# Side-chain chemistry between HPr and a helical minibinder

The target is the phosphocarrier protein HPr from Bacteroidota, a small protein that carries phosphate on a histidine during bacterial sugar uptake. The site poses a mixed chemical problem. Nonpolar side chains (Ala16, Met47, Leu48, Leu51) lie among basic ones (Arg17, Lys24, Lys27), with polar Ser46 and Asn49 and stretches of exposed backbone close by. A binder has to cover the greasy surface while still satisfying charge and hydrogen bonds.

The structures and binding outcomes described here are all computed, not measured. Whether any of these designs binds in reality is unknown.

Target sequence: MISKDYVIYSAAGIHARPATALIKLAKTYQSVISLKKGDKTVRLNSMLNILAMATQAGDTLTVLVEGPDETEAAAAIDTFFTEQLKNL

Starting binder sequence: QSLADVLRGDVSEEALNRVADEHGDPRGFAKLVLRLLKELGREDAHERADEIMFRYLERKIAEEEAANQ

Predicted starting complex, target first:
Amino acid sequence: MISKDYVIYSAAGIHARPATALIKLAKTYQSVISLKKGDKTVRLNSMLNILAMATQAGDTLTVLVEGPDETEAAAAIDTFFTEQLKNL
Amino acid sequence: QSLADVLRGDVSEEALNRVADEHGDPRGFAKLVLRLLKELGREDAHERADEIMFRYLERKIAEEEAANQ
Repeated sequence: MISKDYVIYSAAGIHARPATALIKLAKTYQSVISLKKGDKTVRLNSMLNILAMATQAGDTLTVLVEGPDETEAAAAIDTFFTEQLKNL
Repeated sequence: QSLADVLRGDVSEEALNRVADEHGDPRGFAKLVLRLLKELGREDAHERADEIMFRYLERKIAEEEAANQ
């Protein structure tokens, strides 16, 4: 299992557009990918649960990745949060 | 035709898209869909609502990208 924390700098947070992109990215991997904020943990396969987290700028999210391709999946997620999110 | 009527009968993607566009708030629409599916007694309400919302949002984003080139 791979776990890494990200601070969200996007003013819009994780809204419908970045949430959709994240779900699409997660679908290309076999690993189970989850987002955690505080006491809430949701799998990255549920649009409703991701939007309900109400992530905002300044929040810290923990990404949890476990599976046969977890190294590749975690690297893709890292690129999303460090490079791609700001463009969404 | 109301969202409740669409979700009660045969749910067409076109009808759902029309109602969602009229609603104008994707997050609020997602909550409404989930609530109505639960009121209809669907045990799979969360999964069904997730599928509906993901397909809708994916289509809307693709349309915006095509329009912007």

The binder is a 69-residue helical protein that meets the target through its helices 3 and 4. Each candidate below is compared with the running best, which at first is the starting design.

## The target's Ser46 to Leu48 stretch

The first candidate carries A49E. Binder Ala49, on helix 4, rests its small side chain against target Leu48. The replacement is inferior by the score, and the running best stays as it was. The model gives no reliable placement for the variant, so its contacts cannot be read. A plausible reason is that a larger, charged side chain suits the nonpolar surface of Leu48 poorly.

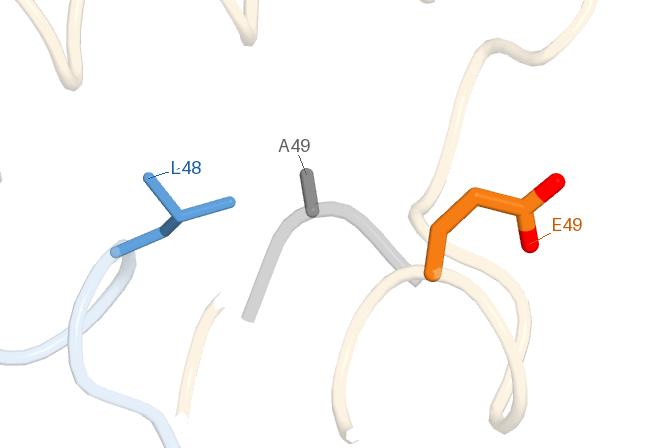
A49E on the binder, laid onto the earlier design's pose, with the old side chain in gray, the new one in orange and target Leu48 in blue. Here and below, any dashes link polar atoms that lie close in one sampled model; a bond that most other predictions lack is treated as absent in the text.

The next candidate carries D50F. Binder Asp50, on helix 4, hydrogen-bonds to target Ser46 and to the backbone of target Met47 and Leu48, and also packs against Ser46 and Leu48. With Phe there, the candidate is less likely to bind, by the model, and is set aside. Its pose is too uncertain to show new contacts. Phe cannot form the hydrogen bonds that Asp makes, which probably accounts for the loss.

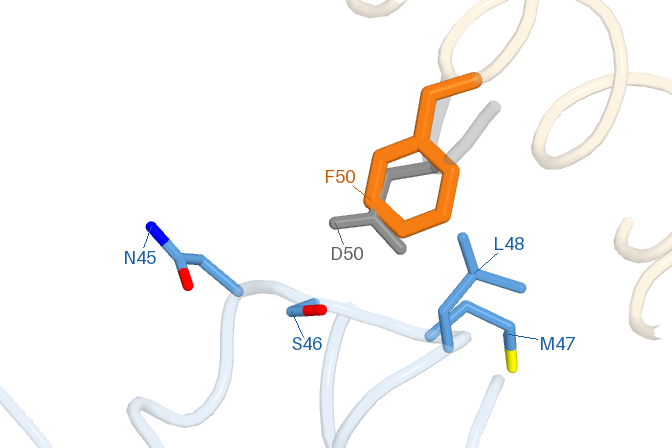
D50F on the binder, laid onto the earlier design's pose, with target Asn45, Ser46, Met47 and Leu48.

D50T tests a small polar side chain at the same place, where Asp50 bonds to Ser46 and the neighbouring backbone. This candidate too comes out behind in the prediction, and the running best is retained. Again there is no dependable pose to interpret. Thr can hydrogen-bond but has no negative charge, so polarity alone is apparently not enough.

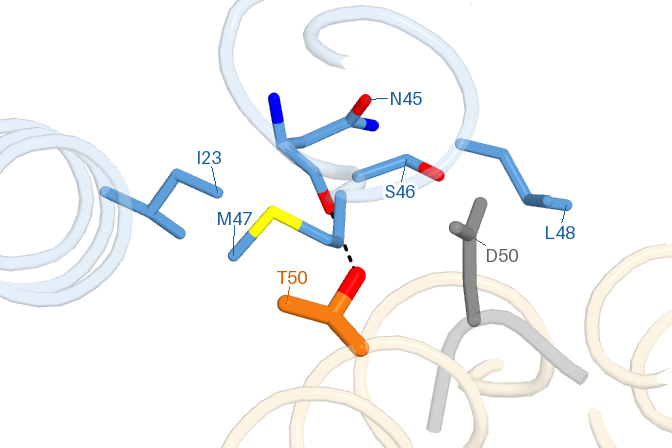
D50T on the binder, with target Ile23, Asn45, Ser46, Met47 and Leu48.

## Around target Lys24, Leu48 and Met47

In E58Q, the replaced residue is binder Glu58, on helix 4, which forms a salt bridge with target Lys24. The replacement is predicted to destabilize the complex, and it is not carried forward. The variant's contacts are not resolved with confidence. Gln is close to Glu in size but neutral, so the lost charge pairing with Lys24 is the likely cause.

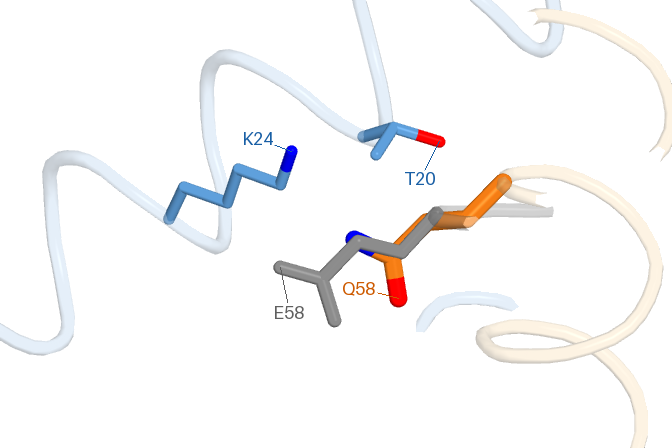
E58Q on the binder, with target Thr20 and Lys24.

A30S changes helix 3, where binder Ala30 makes only marginal contact with target Leu48. The candidate is superior by the score and becomes the new running best. Ser30 now packs against Leu48. The slightly larger side chain may simply fill space better while remaining small.

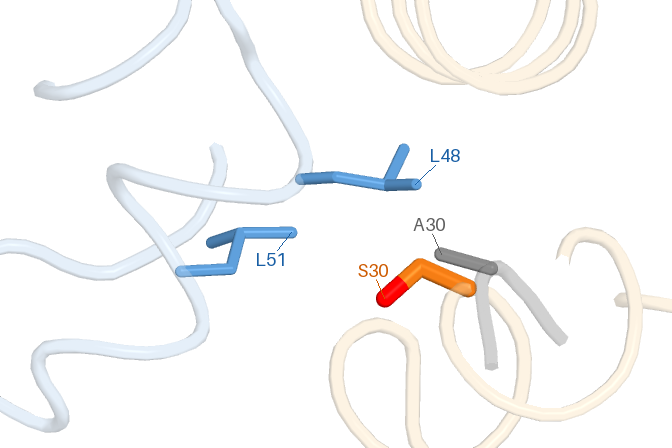
A30S on the binder, with target Leu48 and Leu51.

M53Y replaces binder Met53, a helix 4 residue that packs on target Met47 and Leu48. It is expected to hurt binding badly, and the running best is unchanged. No trustworthy pose is available for Tyr53. The bulk of a rigid aromatic ring, in place of a flexible side chain, is a possible explanation.

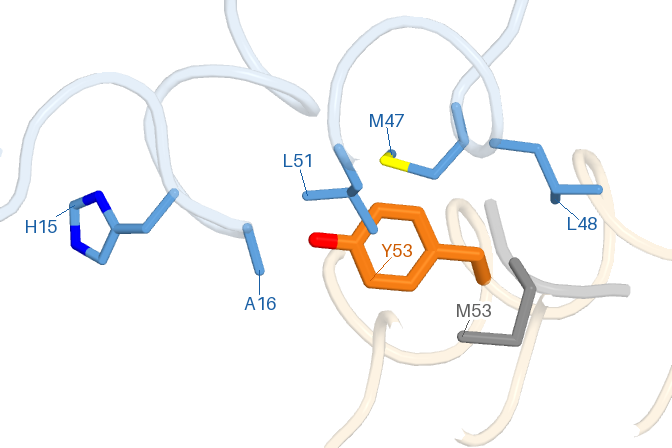
M53Y on the binder, laid onto the earlier design's pose, with target His15, Ala16, Met47, Leu48 and Leu51.

## From the Leu51 backbone to the lysines

R27V alters helix 3. Binder Arg27 hydrogen-bonds to the backbone of target Leu51 and packs on Leu51 and Ala54. The candidate is inferior by the score and is dropped. Val27 keeps only a faint touch on Leu51. Val is short and nonpolar, so it cannot replace the hydrogen bond, a likely source of the deficit.

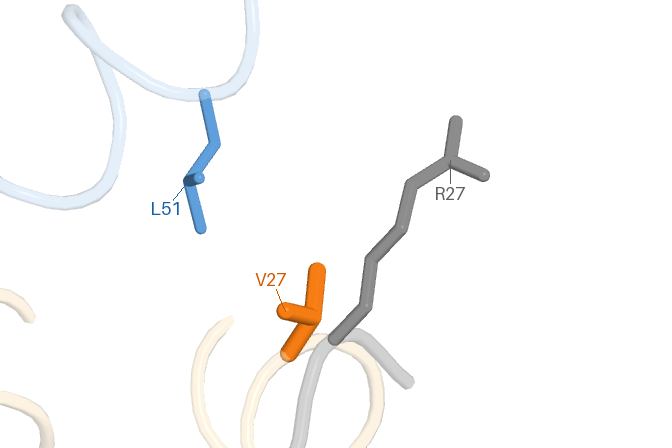
R27V, with the old binder laid onto the new pose, and target Leu51.

F54Y/E65D makes two replacements on helix 4. Binder Phe54 packs on target Thr20, Ile23, Lys24 and Met47, while binder Glu65 forms a salt bridge with target Arg17. The pair is predicted to stabilize the complex and is carried forward as the new running best. Tyr54 packs on Thr20, Ile23, Lys27 and Met47, and Asp65 keeps the salt bridge. The ring's added hydroxyl may suit the mixed surface near the lysines, but the two replacements were not separated, so neither can be credited.

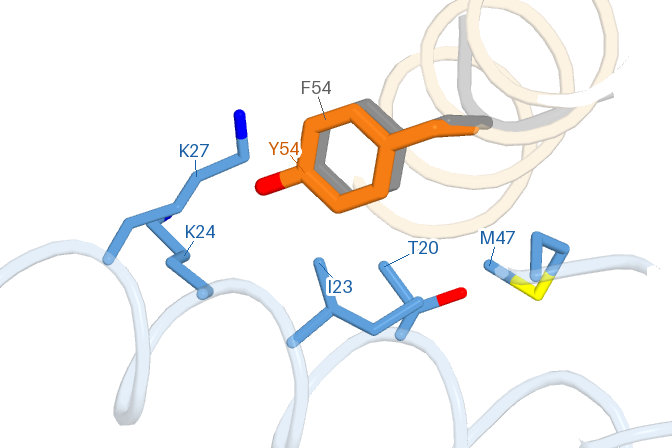
F54Y on the binder, with target Thr20, Ile23, Lys24, Lys27 and Met47.

## Target Leu48 and its neighbours

H46F concerns binder His46, on helix 4, which packs on target Leu48 and hydrogen-bonds to target Asn49. The candidate is far superior by the score and becomes the running best. Phe46 packs on both Leu48 and Asn49, without the hydrogen bond. Elsewhere, binder Arg27 shifts its hydrogen bonding from the backbone of target Leu51 to that of Ala12 and Thr55 and now packs on His15, while binder Pro26 and Ala49 lose their contacts with Ala16 and Leu48. A less polar aromatic ring probably matches Leu48 better, though the wider rearrangement may contribute.

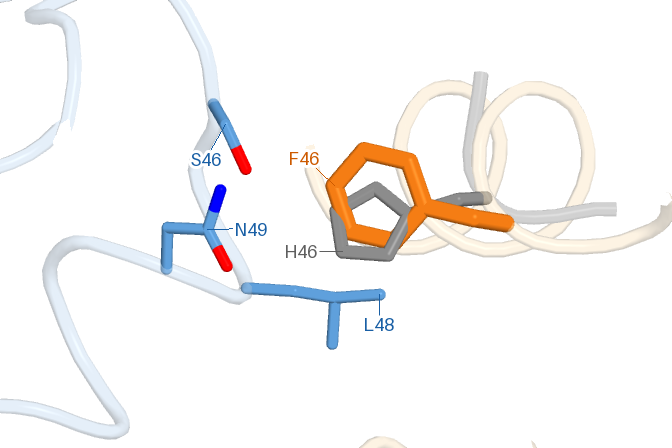
H46F on the binder, with target Ser46, Leu48 and Asn49.

D50H returns to binder Asp50, whose bonds to target Ser46 and to the backbone of Met47 and Leu48 are intact in the running best. This candidate is much less likely to bind, by the model, and the running best stands. The pose is too poorly defined to read. His can hydrogen-bond, yet it lacks the negative charge of Asp, which fits the inference drawn from D50T.

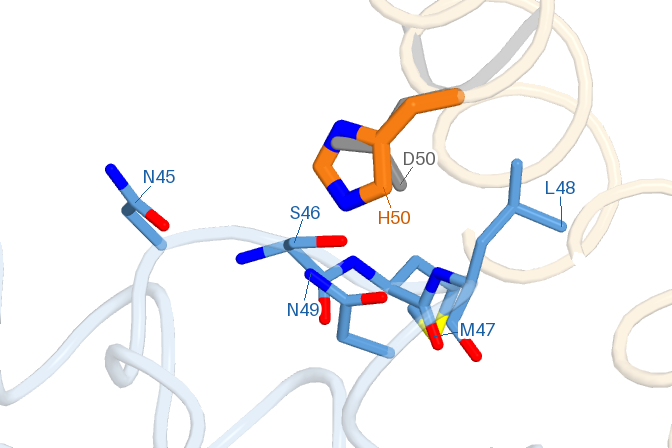
D50H on the binder, laid onto the earlier design's pose, with target Asn45, Ser46, Met47, Leu48 and Asn49.

L34I swaps one branched nonpolar side chain for another on helix 3, where binder Leu34 packs on target Leu48 and Ala52. The score is essentially unchanged, and the running best is kept. Ile34 holds Leu48 but loses Ala52. The similar size and greasiness of the two residues probably explain the tie.

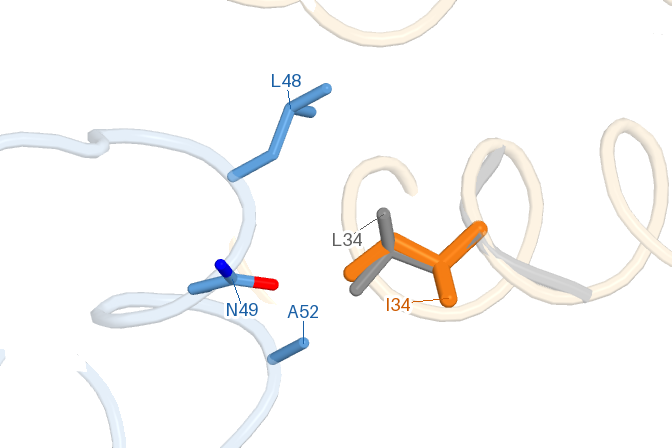
L34I on the binder, with target Leu48, Asn49 and Ala52.

## The His15 side and the middle of helix 4

R27H/L57F joins two replacements. Binder Arg27 hydrogen-bonds to the backbone of target Ala12 and Thr55 and packs on His15 and Leu51; binder Leu57, on helix 4, packs on target Ala16 and Met47. Together they leave the prediction about level, so the running best remains. His27 bonds instead to the backbone of Leu51 and packs on Leu51 and Ala54, while Phe57 keeps its contacts and adds Leu51. One change may offset the other; the pair does not reveal which.

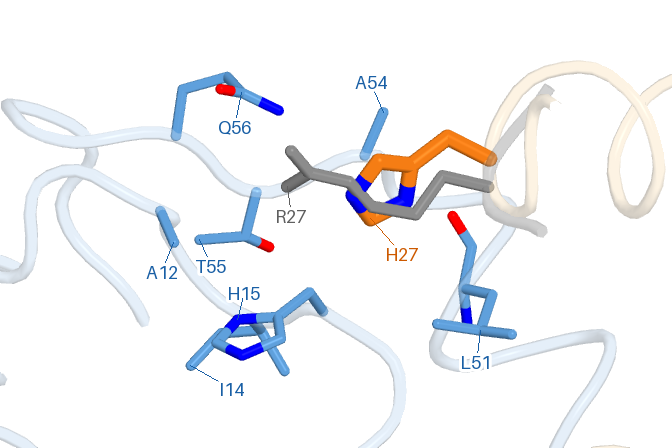
R27H on the binder, with target Ala12, Ile14, His15, Leu51, Ala54, Thr55 and Gln56.

R27Y places an aromatic side chain where binder Arg27 reaches the backbone of target Ala12 and Thr55 and packs on His15 and Leu51. It comes out behind in the prediction and is not adopted. Yet Tyr27 hydrogen-bonds to the backbone of Ala12, Ile14, His15 and Thr55, and packs on Ile14, His15, Leu51 and Ala54. These broader contacts do not explain the poorer result.

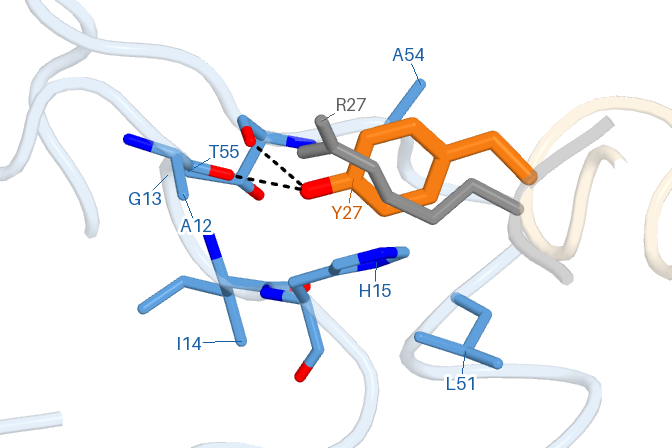
R27Y on the binder, with target Ala12, Gly13, Ile14, His15, Leu51, Ala54 and Thr55.

M53Q revisits binder Met53, which now packs on target Leu48 alone. The outcome is nearly indistinguishable from the running best, which stays in place. Gln53 still packs on Leu48. Gln is polar but, like Met, long and flexible, so shape may matter more here than greasiness.

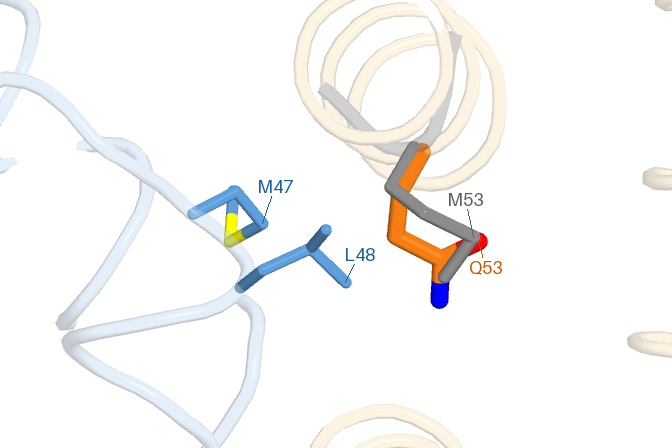
M53Q on the binder, with target Met47 and Leu48.

## Between target Arg17 and Ala52

L34A/E64G trims two side chains at once: binder Leu34, packed on target Leu48 and Ala52, and binder Glu64, a helix 4 residue in a salt bridge with target Arg17. The pair is predicted to destabilize the complex severely, and the running best is untouched. Neither new residue holds a steady contact with the target, and binder Ser30 loses its packing on Ala52. Loss of nonpolar cover and of charge pairing could both contribute, and this candidate cannot apportion the damage.

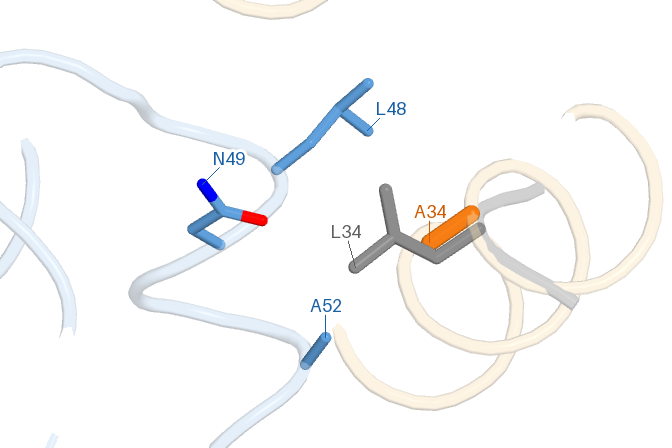
L34A on the binder, with target Leu48, Asn49 and Ala52.

L57I affects binder Leu57, which packs on target Ala16 and Met47. It scores about the same as the running best, which is retained. Ile57 preserves both contacts and adds Leu51. The two side chains are alike in size and polarity, so a near-tie is unsurprising.

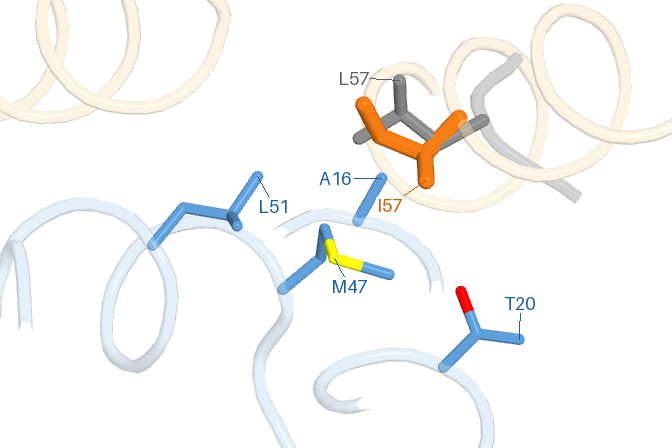
L57I on the binder, with target Ala16, Thr20, Met47 and Leu51.

D50V puts a nonpolar side chain in place of binder Asp50 and its hydrogen bonds to target Ser46 and the backbone of Met47 and Leu48. The candidate is expected to be much worse at binding, and the running best holds. The model offers no firm pose. Val can neither carry the charge nor make the hydrogen bonds, a probable reason for the drop.

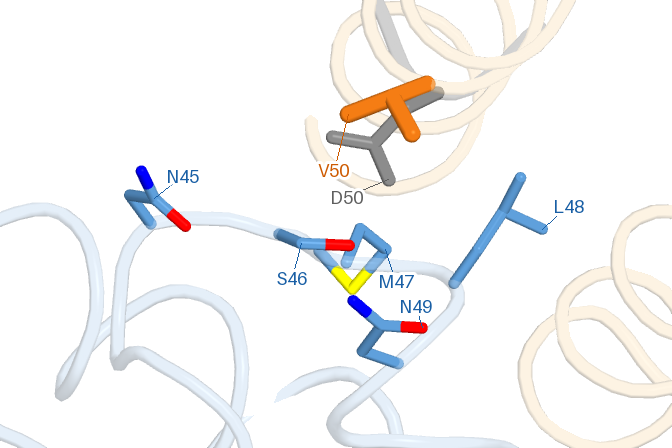
D50V on the binder, laid onto the earlier design's pose, with target Asn45, Ser46, Met47, Leu48 and Asn49.

E64K reverses the charge of binder Glu64, which pairs with target Arg17. The prediction hardly moves, and the running best is kept. Lys64 has only a glancing contact with Arg17. The salt bridge from Glu64 therefore seems to add little, perhaps because binder Asp65 also pairs with Arg17.

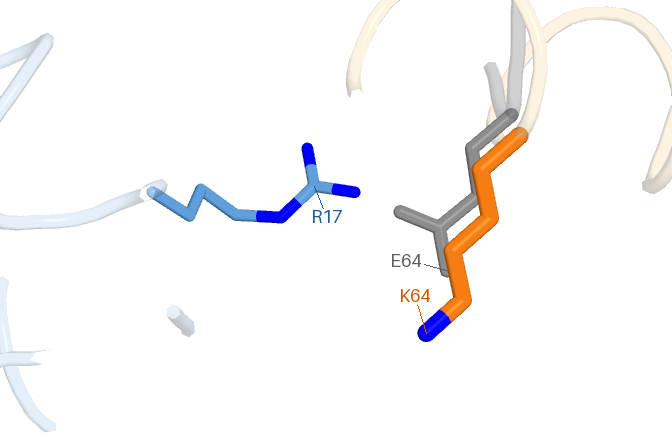
E64K on the binder, with target Arg17.

S30E enlarges and charges binder Ser30, which packs on target Leu48, Leu51 and Ala52. It is far inferior by the score, and the running best is unchanged. Glu30 hydrogen-bonds to the backbone of Ala52 but loses that packing. Binder Arg27 also gives up its bond to the backbone of Ala12 and its packing on His15 and Leu51, while binder Asp50 and Met53 gain packing on Met47, and Glu58 on Lys24. A long, charged side chain probably suits this nonpolar spot poorly.

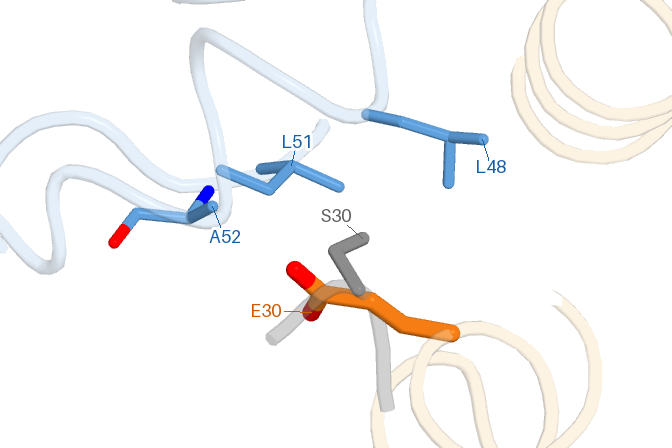
S30E on the binder, with target Leu48, Leu51 and Ala52.

## The best design

The overall best is the candidate that introduced H46F, which also carries A30S and F54Y/E65D. It is predicted to be far better than the starting design.

Best binder sequence: QSLADVLRGDVSEEALNRVADEHGDPRGFSKLVLRLLKELGREDAFERADEIMYRYLERKIAEEDAANQ

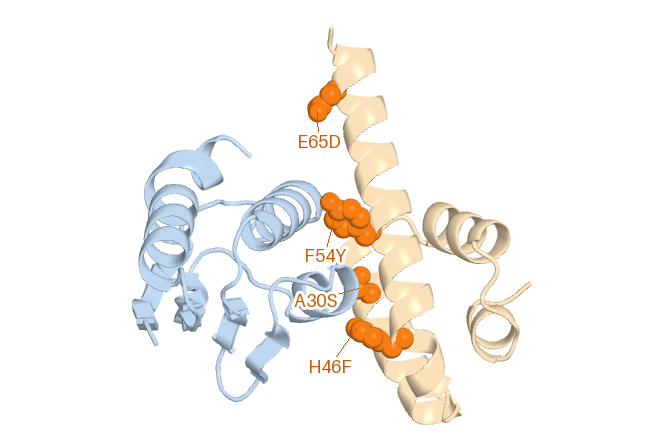
The whole final complex, with the target in pale blue, the binder in pale orange, and the side chains that differ from the start as orange spheres.

## What this target wants from a binder

The predictions favor an acidic anchor beside target Ser46. Binder Asp50 is the clearest case: Phe, Thr, His and Val all do worse there, so neither greasiness nor neutral polarity substitutes for it.

Around target Leu48, they favor close nonpolar cover. Phe at binder position 46 is much preferred to His. Position 30 wants a small residue, with Ser ahead of Ala and Glu strongly disfavored, and Glu is also unwelcome at position 49. Leu and Ile serve equally at position 34; Ala fared badly there, but only alongside E64G. Position 53 accepts Met or Gln but not Tyr, and position 57 accepts Leu or Ile, with Phe tested only alongside R27H.

Toward the basic residues, Glu58 is worth keeping opposite target Lys24, since neutral Gln does worse. Glu64 appears dispensable as a charge partner for Arg17, given the result with Lys. Tyr54 and Asp65 are favored as a pair, their separate contributions unknown. At position 27, Arg is preferred to Val and Tyr, while His was level only in combination with L57F. The Tyr result is a useful caution: more contacts do not guarantee a better prediction.